Mutating an antibody against a Bacteroidota HPt domain protein

The target is an HPt domain-containing protein from Bacteroidota: MTLKSKLDFRYLETMAAGDPKTIKTLLEGLRSELRDDLPRARLLLQAKDWAGLERFCHHFKSTLSFSGHAALVAANESLWKIAKQQGKSSTDTDALLKKMEQYANLVTQEVNRLLKNS

The starting antibody Fv has a heavy chain (HC) and a light chain (LC), each numbered sequentially: VH: EVQLQQSGPELEKPGASVKISCMASGYTVTDYEMNWVKQSNGKSLEWIGNIDFSLGAGRYNQKFKDKATLTVDKSSSTAYMQLKSLTSEDSAVYYCAREYYEDDGPAYLDYWGQGTSVTVSS VL: DIVMTQSPATLSVTPGDRVSLSCRASQSVAERLHWYQQKSHESPRLLIKYFSQSGIPSRFSGSGSGSDFTLSINSVEPEDVGVYYCQNHHLFLLTFGSGTKLEIK

The two are predicted to dock like this:
């Protein structure tokens, strides 16, 4: 099964071996993780918990590999590096996280569209 | 030396609740997440969920979302798991285990508690 | 959900035998897979990390990718008796295999 989308779901399709039931399960899992897990990053950043944020970005990387959104993947990598450096960066981390939240919302909208049409 | 010391065996009646503790020592608990694993019939292992000591918020396997509640107390370096509405299906050994990973690699459980036996009489 | 199926369920061997324990995922998993050993009356312990085998006897080795993984023991010793579990990490879920019991005949 090949998904018709603006996002690049080829990695997700490969991991599912093209099986429609497995693709649906992975899309639902991606949606749930974007909804439930990303808010943790906001709390960790507000508390300046850089070790916690580093662990968050590490776990979130696995989720984002299925997202088909390269800019979201790159933003998470940037946040991960900032957290590893204890927040020492010229990058505005709040703005970076806001961008990640916007991208995650776009991914969620596309996943909802795909699940509705299948 | 990393050690995870769990509370002792529990014998309970159906419908009751139980709270299991896991006290960590030998490391900074806010640097790691604590996991809980159910072992049924001395063999079957199921991941229940994990919890971050700093945030105090858990992630749950959907199967256990209505059964288990994970909490932590940073001041005592202790993680807790509460099981509610016990049935015979909840009779098992429950482990706490510390989560670790290397660089960008997948997570694994590097240190385990000794296990806590829960028996639900019918 | 991903199901990890291990085979055989029980493996009875003679010391010195070369054995292989299979772990199969219900879906292809790109993530690396870990192995745990649980001896009688003990908690599980990490045996093999995906890319590191430091600190374990050289007779143990792991291989595989995608959906098929193997733990090999090239010469079984009596102390290897126990249950072996594979473990995968996928979308924040840790999934354990069904386990293979290794025993001496």
């Amino acid at each position: 099964m090949t998904l018709k989308s603006k996002l690049d779901f080829r990695y997700l399709e490969t991991m599912a071996a093209g099986d429609p039931k497995t693709i649906k399960t992975l899309l639902e899992g991606l949606r749930s993780e974007l909804r439930d897990d990303l808010p943790r990053a906001r709390l960790l950043l507000q508390a300046k918990d850089w070790a916690g944020l580093e662990r968050f970005c590490h776990h979130f990387k696995s989720t984002l590999s299925f997202s088909g959104h390269a800019a979201l993947v790159a933003a998470n990598e940037s946040l991960w590096k900032i957290a590893k450096q204890q927040g020492k960066s010229s990058t505005d981390t709040d703005a970076l996280l806001k961008k990640m939240e916007q991208y995650a919302n776009l991914v969620t909208q596309e996943v909802n569209r795909l699940l509705k049409n299948s | 030396e990393v050690q995870l010391q769990q509370s002792g065996p529990e014998l309970e009646k159906p419908g009751a609740s139980v709270k299991i503790s896991c006290m960590a020592s030998g490391y900074t608990v806010t640097d790691y997440e604590m996991n809980w694993v159910k072992q049924s019939n001395g063999k079957s292992l199921e991941w229940i969920g994990n919890i971050d000591f700093s945030l105090g918020a858990g992630r749950y396997n959907q199967k256990f979302k209505d059964k288990a509640t994970l909490t932590v107390d940073k001041s005592s370096s202790t993680a807790y798991m509460q099981l509610k509405s016990l049935t015979s299906e909840d009779s098992a050994v429950y482990y706490c285990a510390r989560e670790y990973y290397e660089d960008d690699g997948p997570a694994y459980l590097d240190y385990w508690g000794q296990g806590t036996s829960v028996t639900v009489s019918s | 959900d991903i199901v990890m199926t291990q085979s055989p369920a029980t493996l009875s061997v003679t010391p010195g035998d070369r054995v292989s324990l299979s772990c199969r995922a219900s879906q292809s998993v790109a993530e690396r897979l870990h192995w745990y050993q649980q001896k009688s009356h003990e908690s599980p312990r990490l045996l093999i990390k995906y890319f590191s085998q430091s600190g374990i006897p050289s007779r143990f080795s792991g291989s595989g990718s995608g959906s098929d993984f193997t733990l090999s023991i090239n010469s079984v010793e009596p102390e290897d008796v126990g249950v072996y579990y594979c473990q995968n990490h996928h979308l924040f879920l840790l999934t354990f295999g069904s386990g293979t019991k290794l025993e001496i005949k």

All structures and binding changes here are computed predictions, with no measurement behind them.

Does HC S54I/D104N improve binding, or is it a liability? HC S54 hydrogen-bonds to target D49, and HC D104 forms a salt bridge with target K61. The pair is predicted to be a serious liability. No reliable pose emerges, so neither mutation can be singled out.

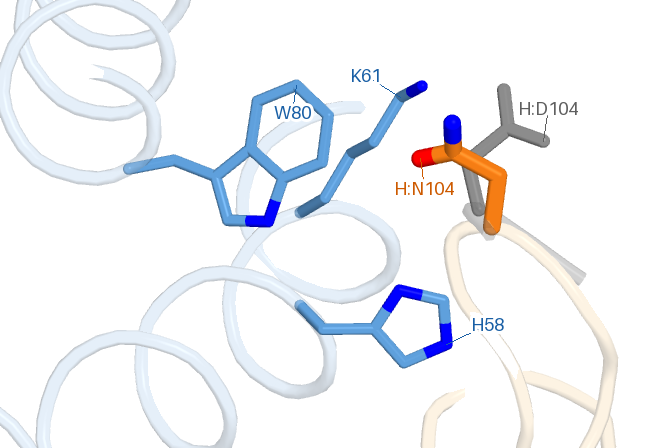
HC D104N, with the old side chain gray, the new one orange and target H58, K61 and W80 blue. Only one of the repeated predictions is pictured each time, with dashes for its possible hydrogen bonds; the discussion ignores those that don't recur across predictions.

How does binding shift, if at all, when HC S54R alone replaces the serine bonded to target D49? Predicted binding shifts downward. The pose is uncertain, but a long, positive arginine may fit poorly near target R55.

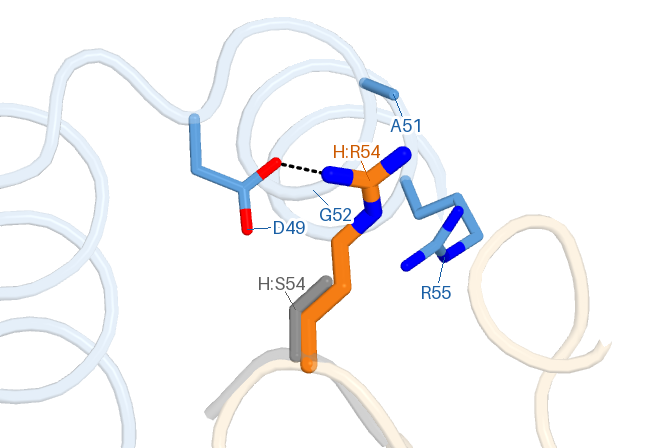
HC S54R with target D49, A51, G52 and R55.

If HC Y101W and LC S28T were the only changes, would binding stay the same? HC Y101 hydrogen-bonds to target E54 and lies against R55 and H58, while LC S28 touches target M15. No, it is predicted to fall sharply. The complex cannot be placed reliably, though tryptophan's larger ring may not fit the tyrosine's space.

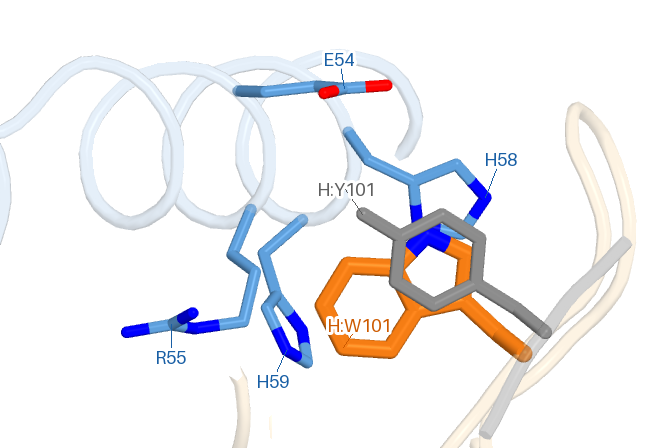
HC Y101W with target E54, R55, H58 and H59.

Does HC S54D/Y101W, replacing the hydrogen-bond partners of target D49 and E54, leave binding unchanged? No, computed binding drops steeply, again without a dependable pose. Aspartate could repel target D49, and the tryptophan is shared with the previous candidate, but neither is tested alone.

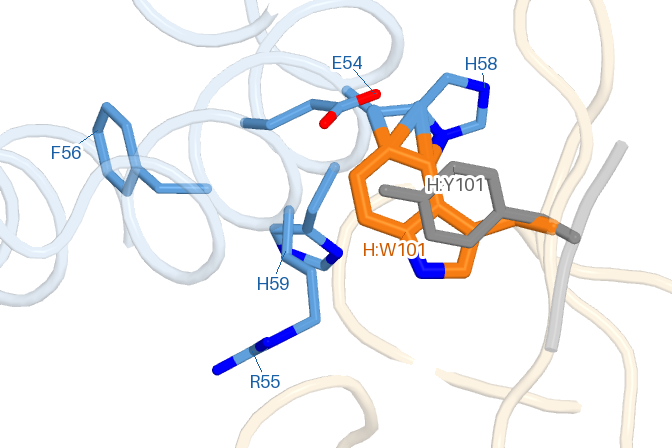
HC Y101W with target E54, R55, F56, H58 and H59.

Is HC G105N a help or a liability, at a glycine whose backbone hydrogen-bonds to target H58? Neither: the prediction is neutral, and the starting design remains the current lead. Asparagine keeps the bond, which needs no particular side chain.

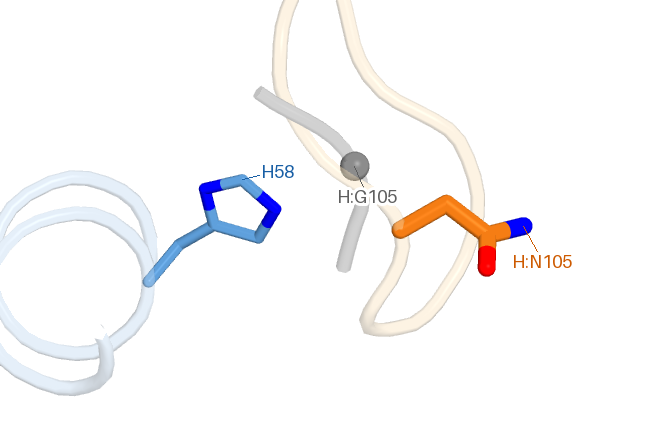
HC G105N with target H58.

Which way, if any, does binding move with HC A57L, where alanine makes a backbone hydrogen bond to target R40? Predicted binding moves up, and this candidate becomes the current lead. Leucine keeps the bond and rests against target R40 and L44, while HC L55 trades target R40 for A47. Covering more nonpolar surface probably explains the gain.

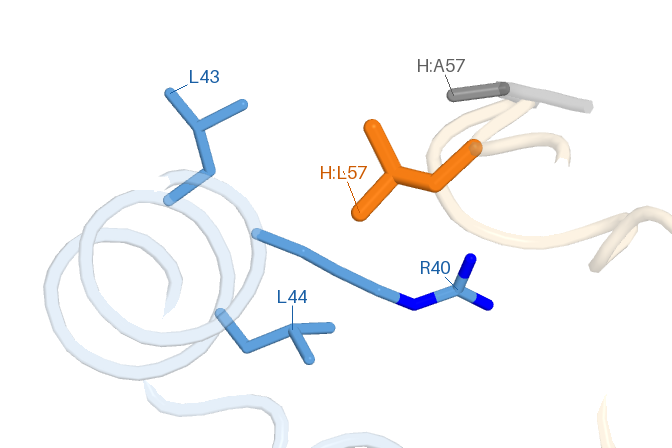
HC A57L with target R40, L43 and L44.

Would binding stay the same with only HC A107T added, at an alanine with no stable target contact? No, it is predicted to rise greatly, and the mutation is kept. Threonine only grazes target H58, so the contacts do not explain the size of the gain. Its branched side chain might steady the CDR-H3 loop.

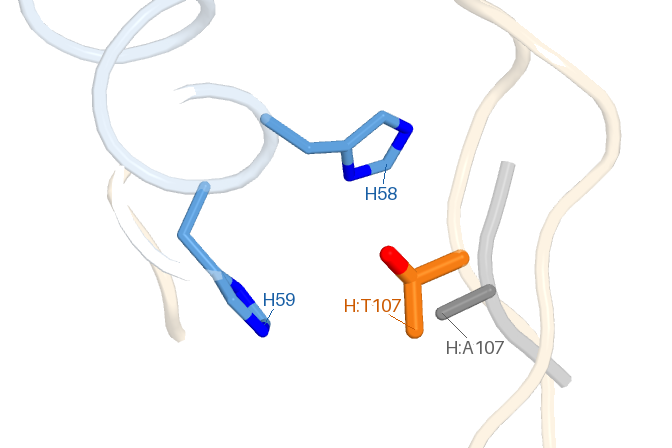
HC A107T with target H58 and H59.

Does HC E99D leave binding unchanged? The glutamate began with a hydrogen bond to target H59 but has no lasting target contact in the current lead. Modelled binding goes far down. Aspartate makes no steady contact either, and HC Y101 loses its bond to target E54. The shorter side chain may disturb the loop indirectly.

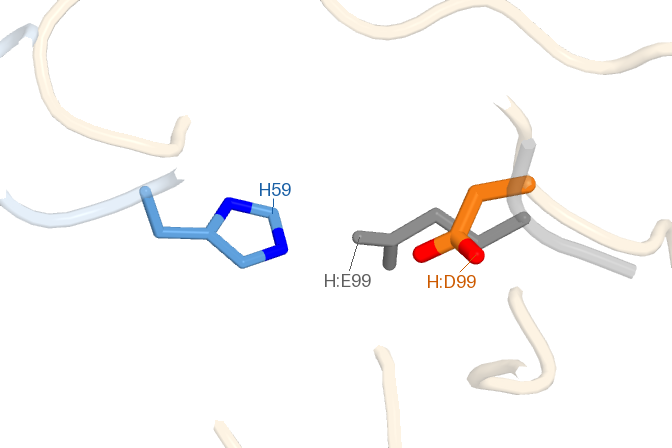
HC E99D with target H59.

Does HC E99D with LC L91S help or hurt? The LC leucine sits against target G29, T63 and F66. The pair is predicted to hurt badly. Serine hydrogen-bonds to target E33 and T63, while HC E33 loses its salt bridge to target R55. Since HC E99D is very costly alone, the serine's own effect is unclear.

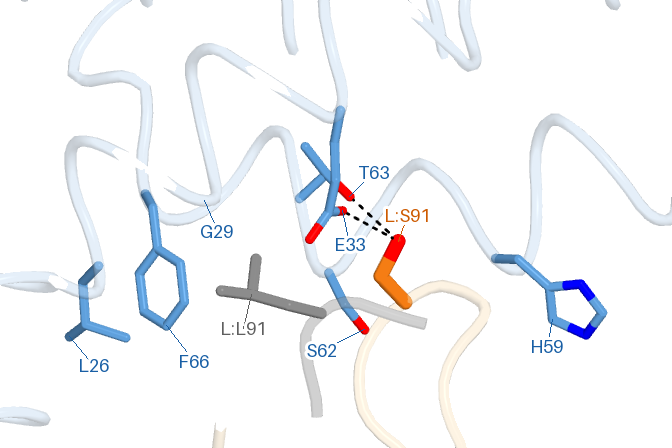
LC L91S with target residues including G29, E33, T63 and F66.

How does binding respond to LC S28L/A30T, at positions that only brush target M15 in the current lead? It shifts upward in the prediction, and both mutations carry forward. Both new side chains settle against that methionine, whose flexible, nonpolar chain probably welcomes the extra carbon, though the credit cannot be divided. The gain comes despite the loss of the bond between HC Y101 and target E54.

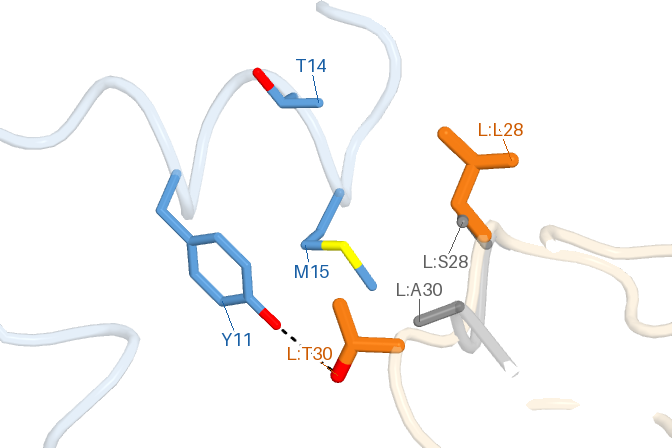
LC S28L/A30T with target Y11, T14 and M15.

If LC E31D were the only difference, at a residue with no consistent target contact, would binding remain the same? Yes, it is predicted to stay about level, and the mutation is not kept. Aspartate preserves the charge and likewise stays clear of the target.

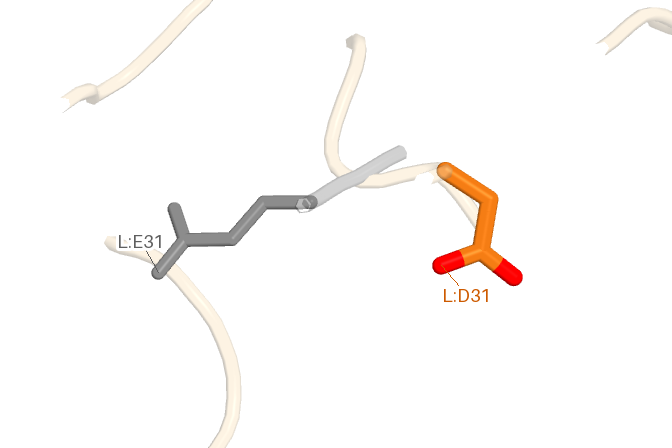
LC E31D, with the old binder laid onto the new pose and no target residue close enough to draw.

Is binding unchanged by HC Y101R/D104S? The tyrosine lies against target R55 and H58, and the aspartate pairs with target K61. No, predicted binding falls heavily, and there is no trustworthy pose. Adding a positive charge while removing a negative one plausibly suits this basic patch poorly.

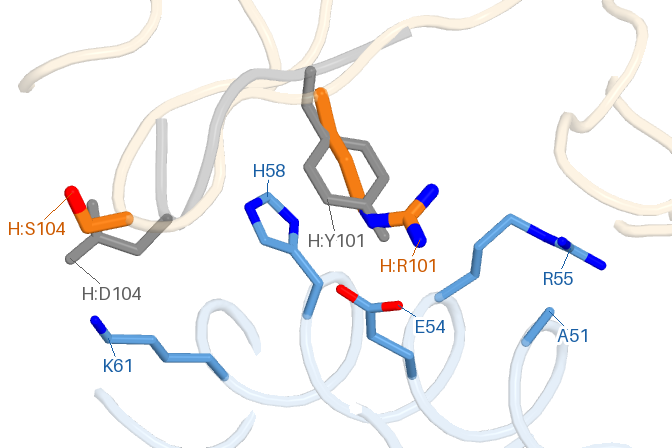
HC Y101R/D104S with target E54, R55, H58 and K61.

Is HC D52Y/S54G an improvement or a liability? HC D52, originally paired with target R55, now sits near the like-charged target D49, to which HC S54 hydrogen-bonds. It is a predicted improvement and becomes the current lead. Tyrosine nestles against target L44, D49 and G52, hydrogen-bonding to D49 and the G52 backbone, while glycine hardly reaches D49. Nearby, HC T30 and D31 give up backbone bonds to target R55, which gains contacts with HC Y32 and E99. Tyrosine probably relieves repulsion and glycine may make room for it, but neither is tested alone.

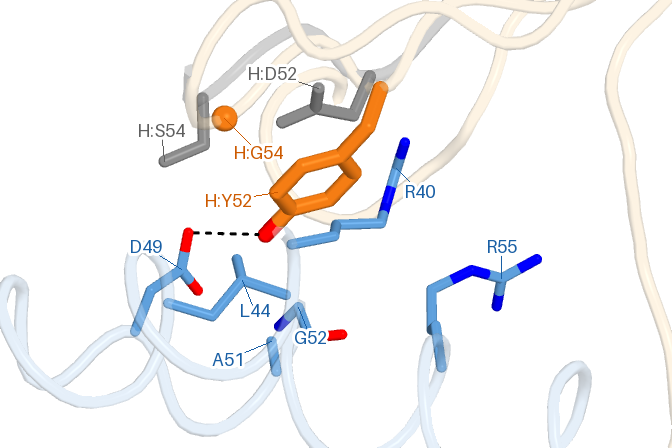
HC D52Y/S54G with target residues including L44, D49, G52 and R55.

Does binding shift with HC E99Q, now that the glutamate has a backbone hydrogen bond to target R55? It shifts downward in the prediction. Glutamine retains that bond, but HC L57 loses its bond to target R40 and HC D104 loses contact with target W80. Together with the aspartate result, this suggests that both charge and length matter here.

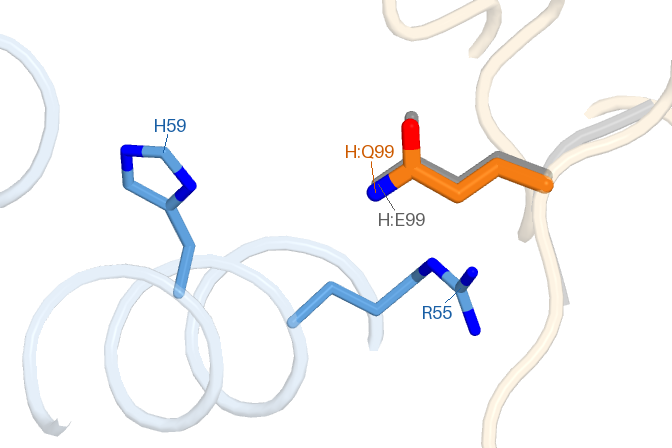
HC E99Q with target R55 and H59.

Would binding hold steady with HC R59Y/Y101S? The arginine forms a salt bridge with target D37 and leans on the like-charged R40. The tyrosine contacts target R55 and H58 and is again bonded to E54. No, computed binding would fall a long way. With no reliable pose, losing the salt bridge and the aromatic packing is only a plausible explanation.

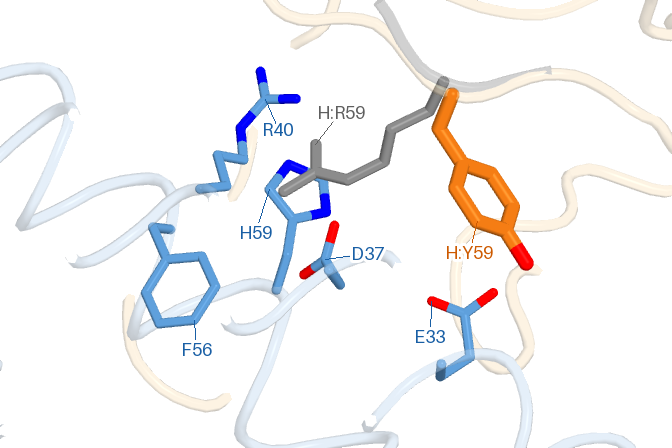
HC R59Y, laid onto the earlier design's pose, with target E33, D37, R40, F56 and H59.

Does HC L55P leave binding as it is, given that the leucine rests on target L43, L44 and A47? No, predicted binding goes down sharply. Proline reaches only target L44, and HC E33 loses its salt bridge to target R55. Proline likely covers too little of the hydrophobic patch, and it may also distort the loop.

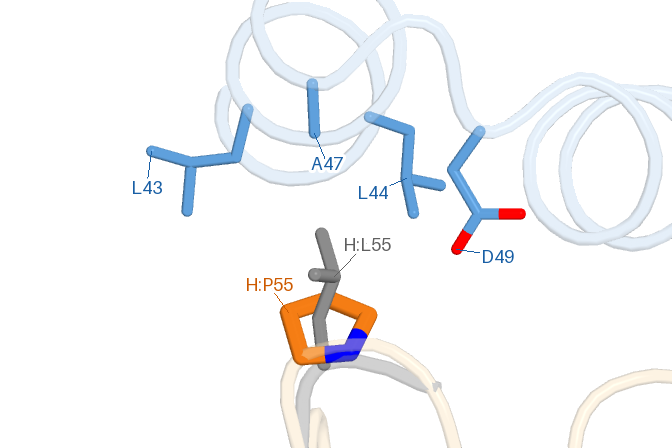
HC L55P with target L43, L44, A47 and D49.

Does LC L28M, replacing the leucine against target M15, help or harm binding? Neither: it is predicted to be neutral, so leucine stays. Methionine makes the same contact, and LC R32 gains a hydrogen bond to target S62. Either nonpolar side chain seems to serve.

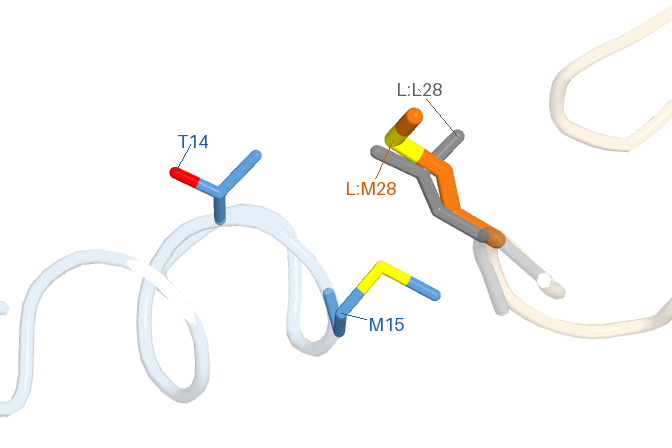
LC L28M with target T14 and M15.

The best design overall carries HC D52Y/S54G/A57L/A107T and LC S28L/A30T. It has a confidently modelled interface and is predicted to bind far better than the start.

Its sequence is: VH: EVQLQQSGPELEKPGASVKISCMASGYTVTDYEMNWVKQSNGKSLEWIGNIYFGLGLGRYNQKFKDKATLTVDKSSSTAYMQLKSLTSEDSAVYYCAREYYEDDGPTYLDYWGQGTSVTVSS VL: DIVMTQSPATLSVTPGDRVSLSCRASQLVTERLHWYQQKSHESPRLLIKYFSQSGIPSRFSGSGSGSDFTLSINSVEPEDVGVYYCQNHHLFLLTFGSGTKLEIK

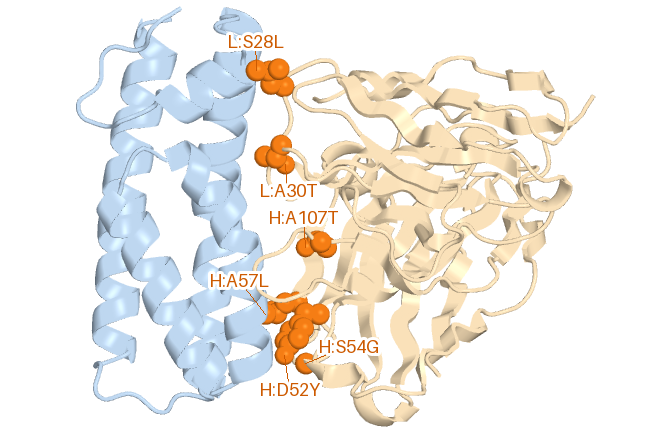
The final complex, with the target pale blue, the binder pale orange and the side chains that differ from the start as orange spheres.

The predictions favor nonpolar cover for this target's hydrophobic patches. That means leucines at HC 55 and 57 around target L44, and leucine or methionine at LC 28 against target M15, alongside LC T30. LC L91 covers target L26, T63 and F66, though its contribution is never isolated. Near target D49, the favored pair is HC Y52 with G54, which replaces a like charge with packing and hydrogen bonds.

Along the target helix bearing R55 and H58, the predictions favor keeping tyrosine at HC 101 and glutamate at HC 99, and placing threonine at HC 107 despite its slight contact. The best design also has HC E33 paired with target R55, HC R59 paired with target D37, and HC D104 against target W80. The predictions argue against proline at HC 55, arginine at HC 54, and a shorter or uncharged substitute at HC 99. Every candidate that replaces HC R59, Y101 or D104 also fares far worse, though always with a second mutation present.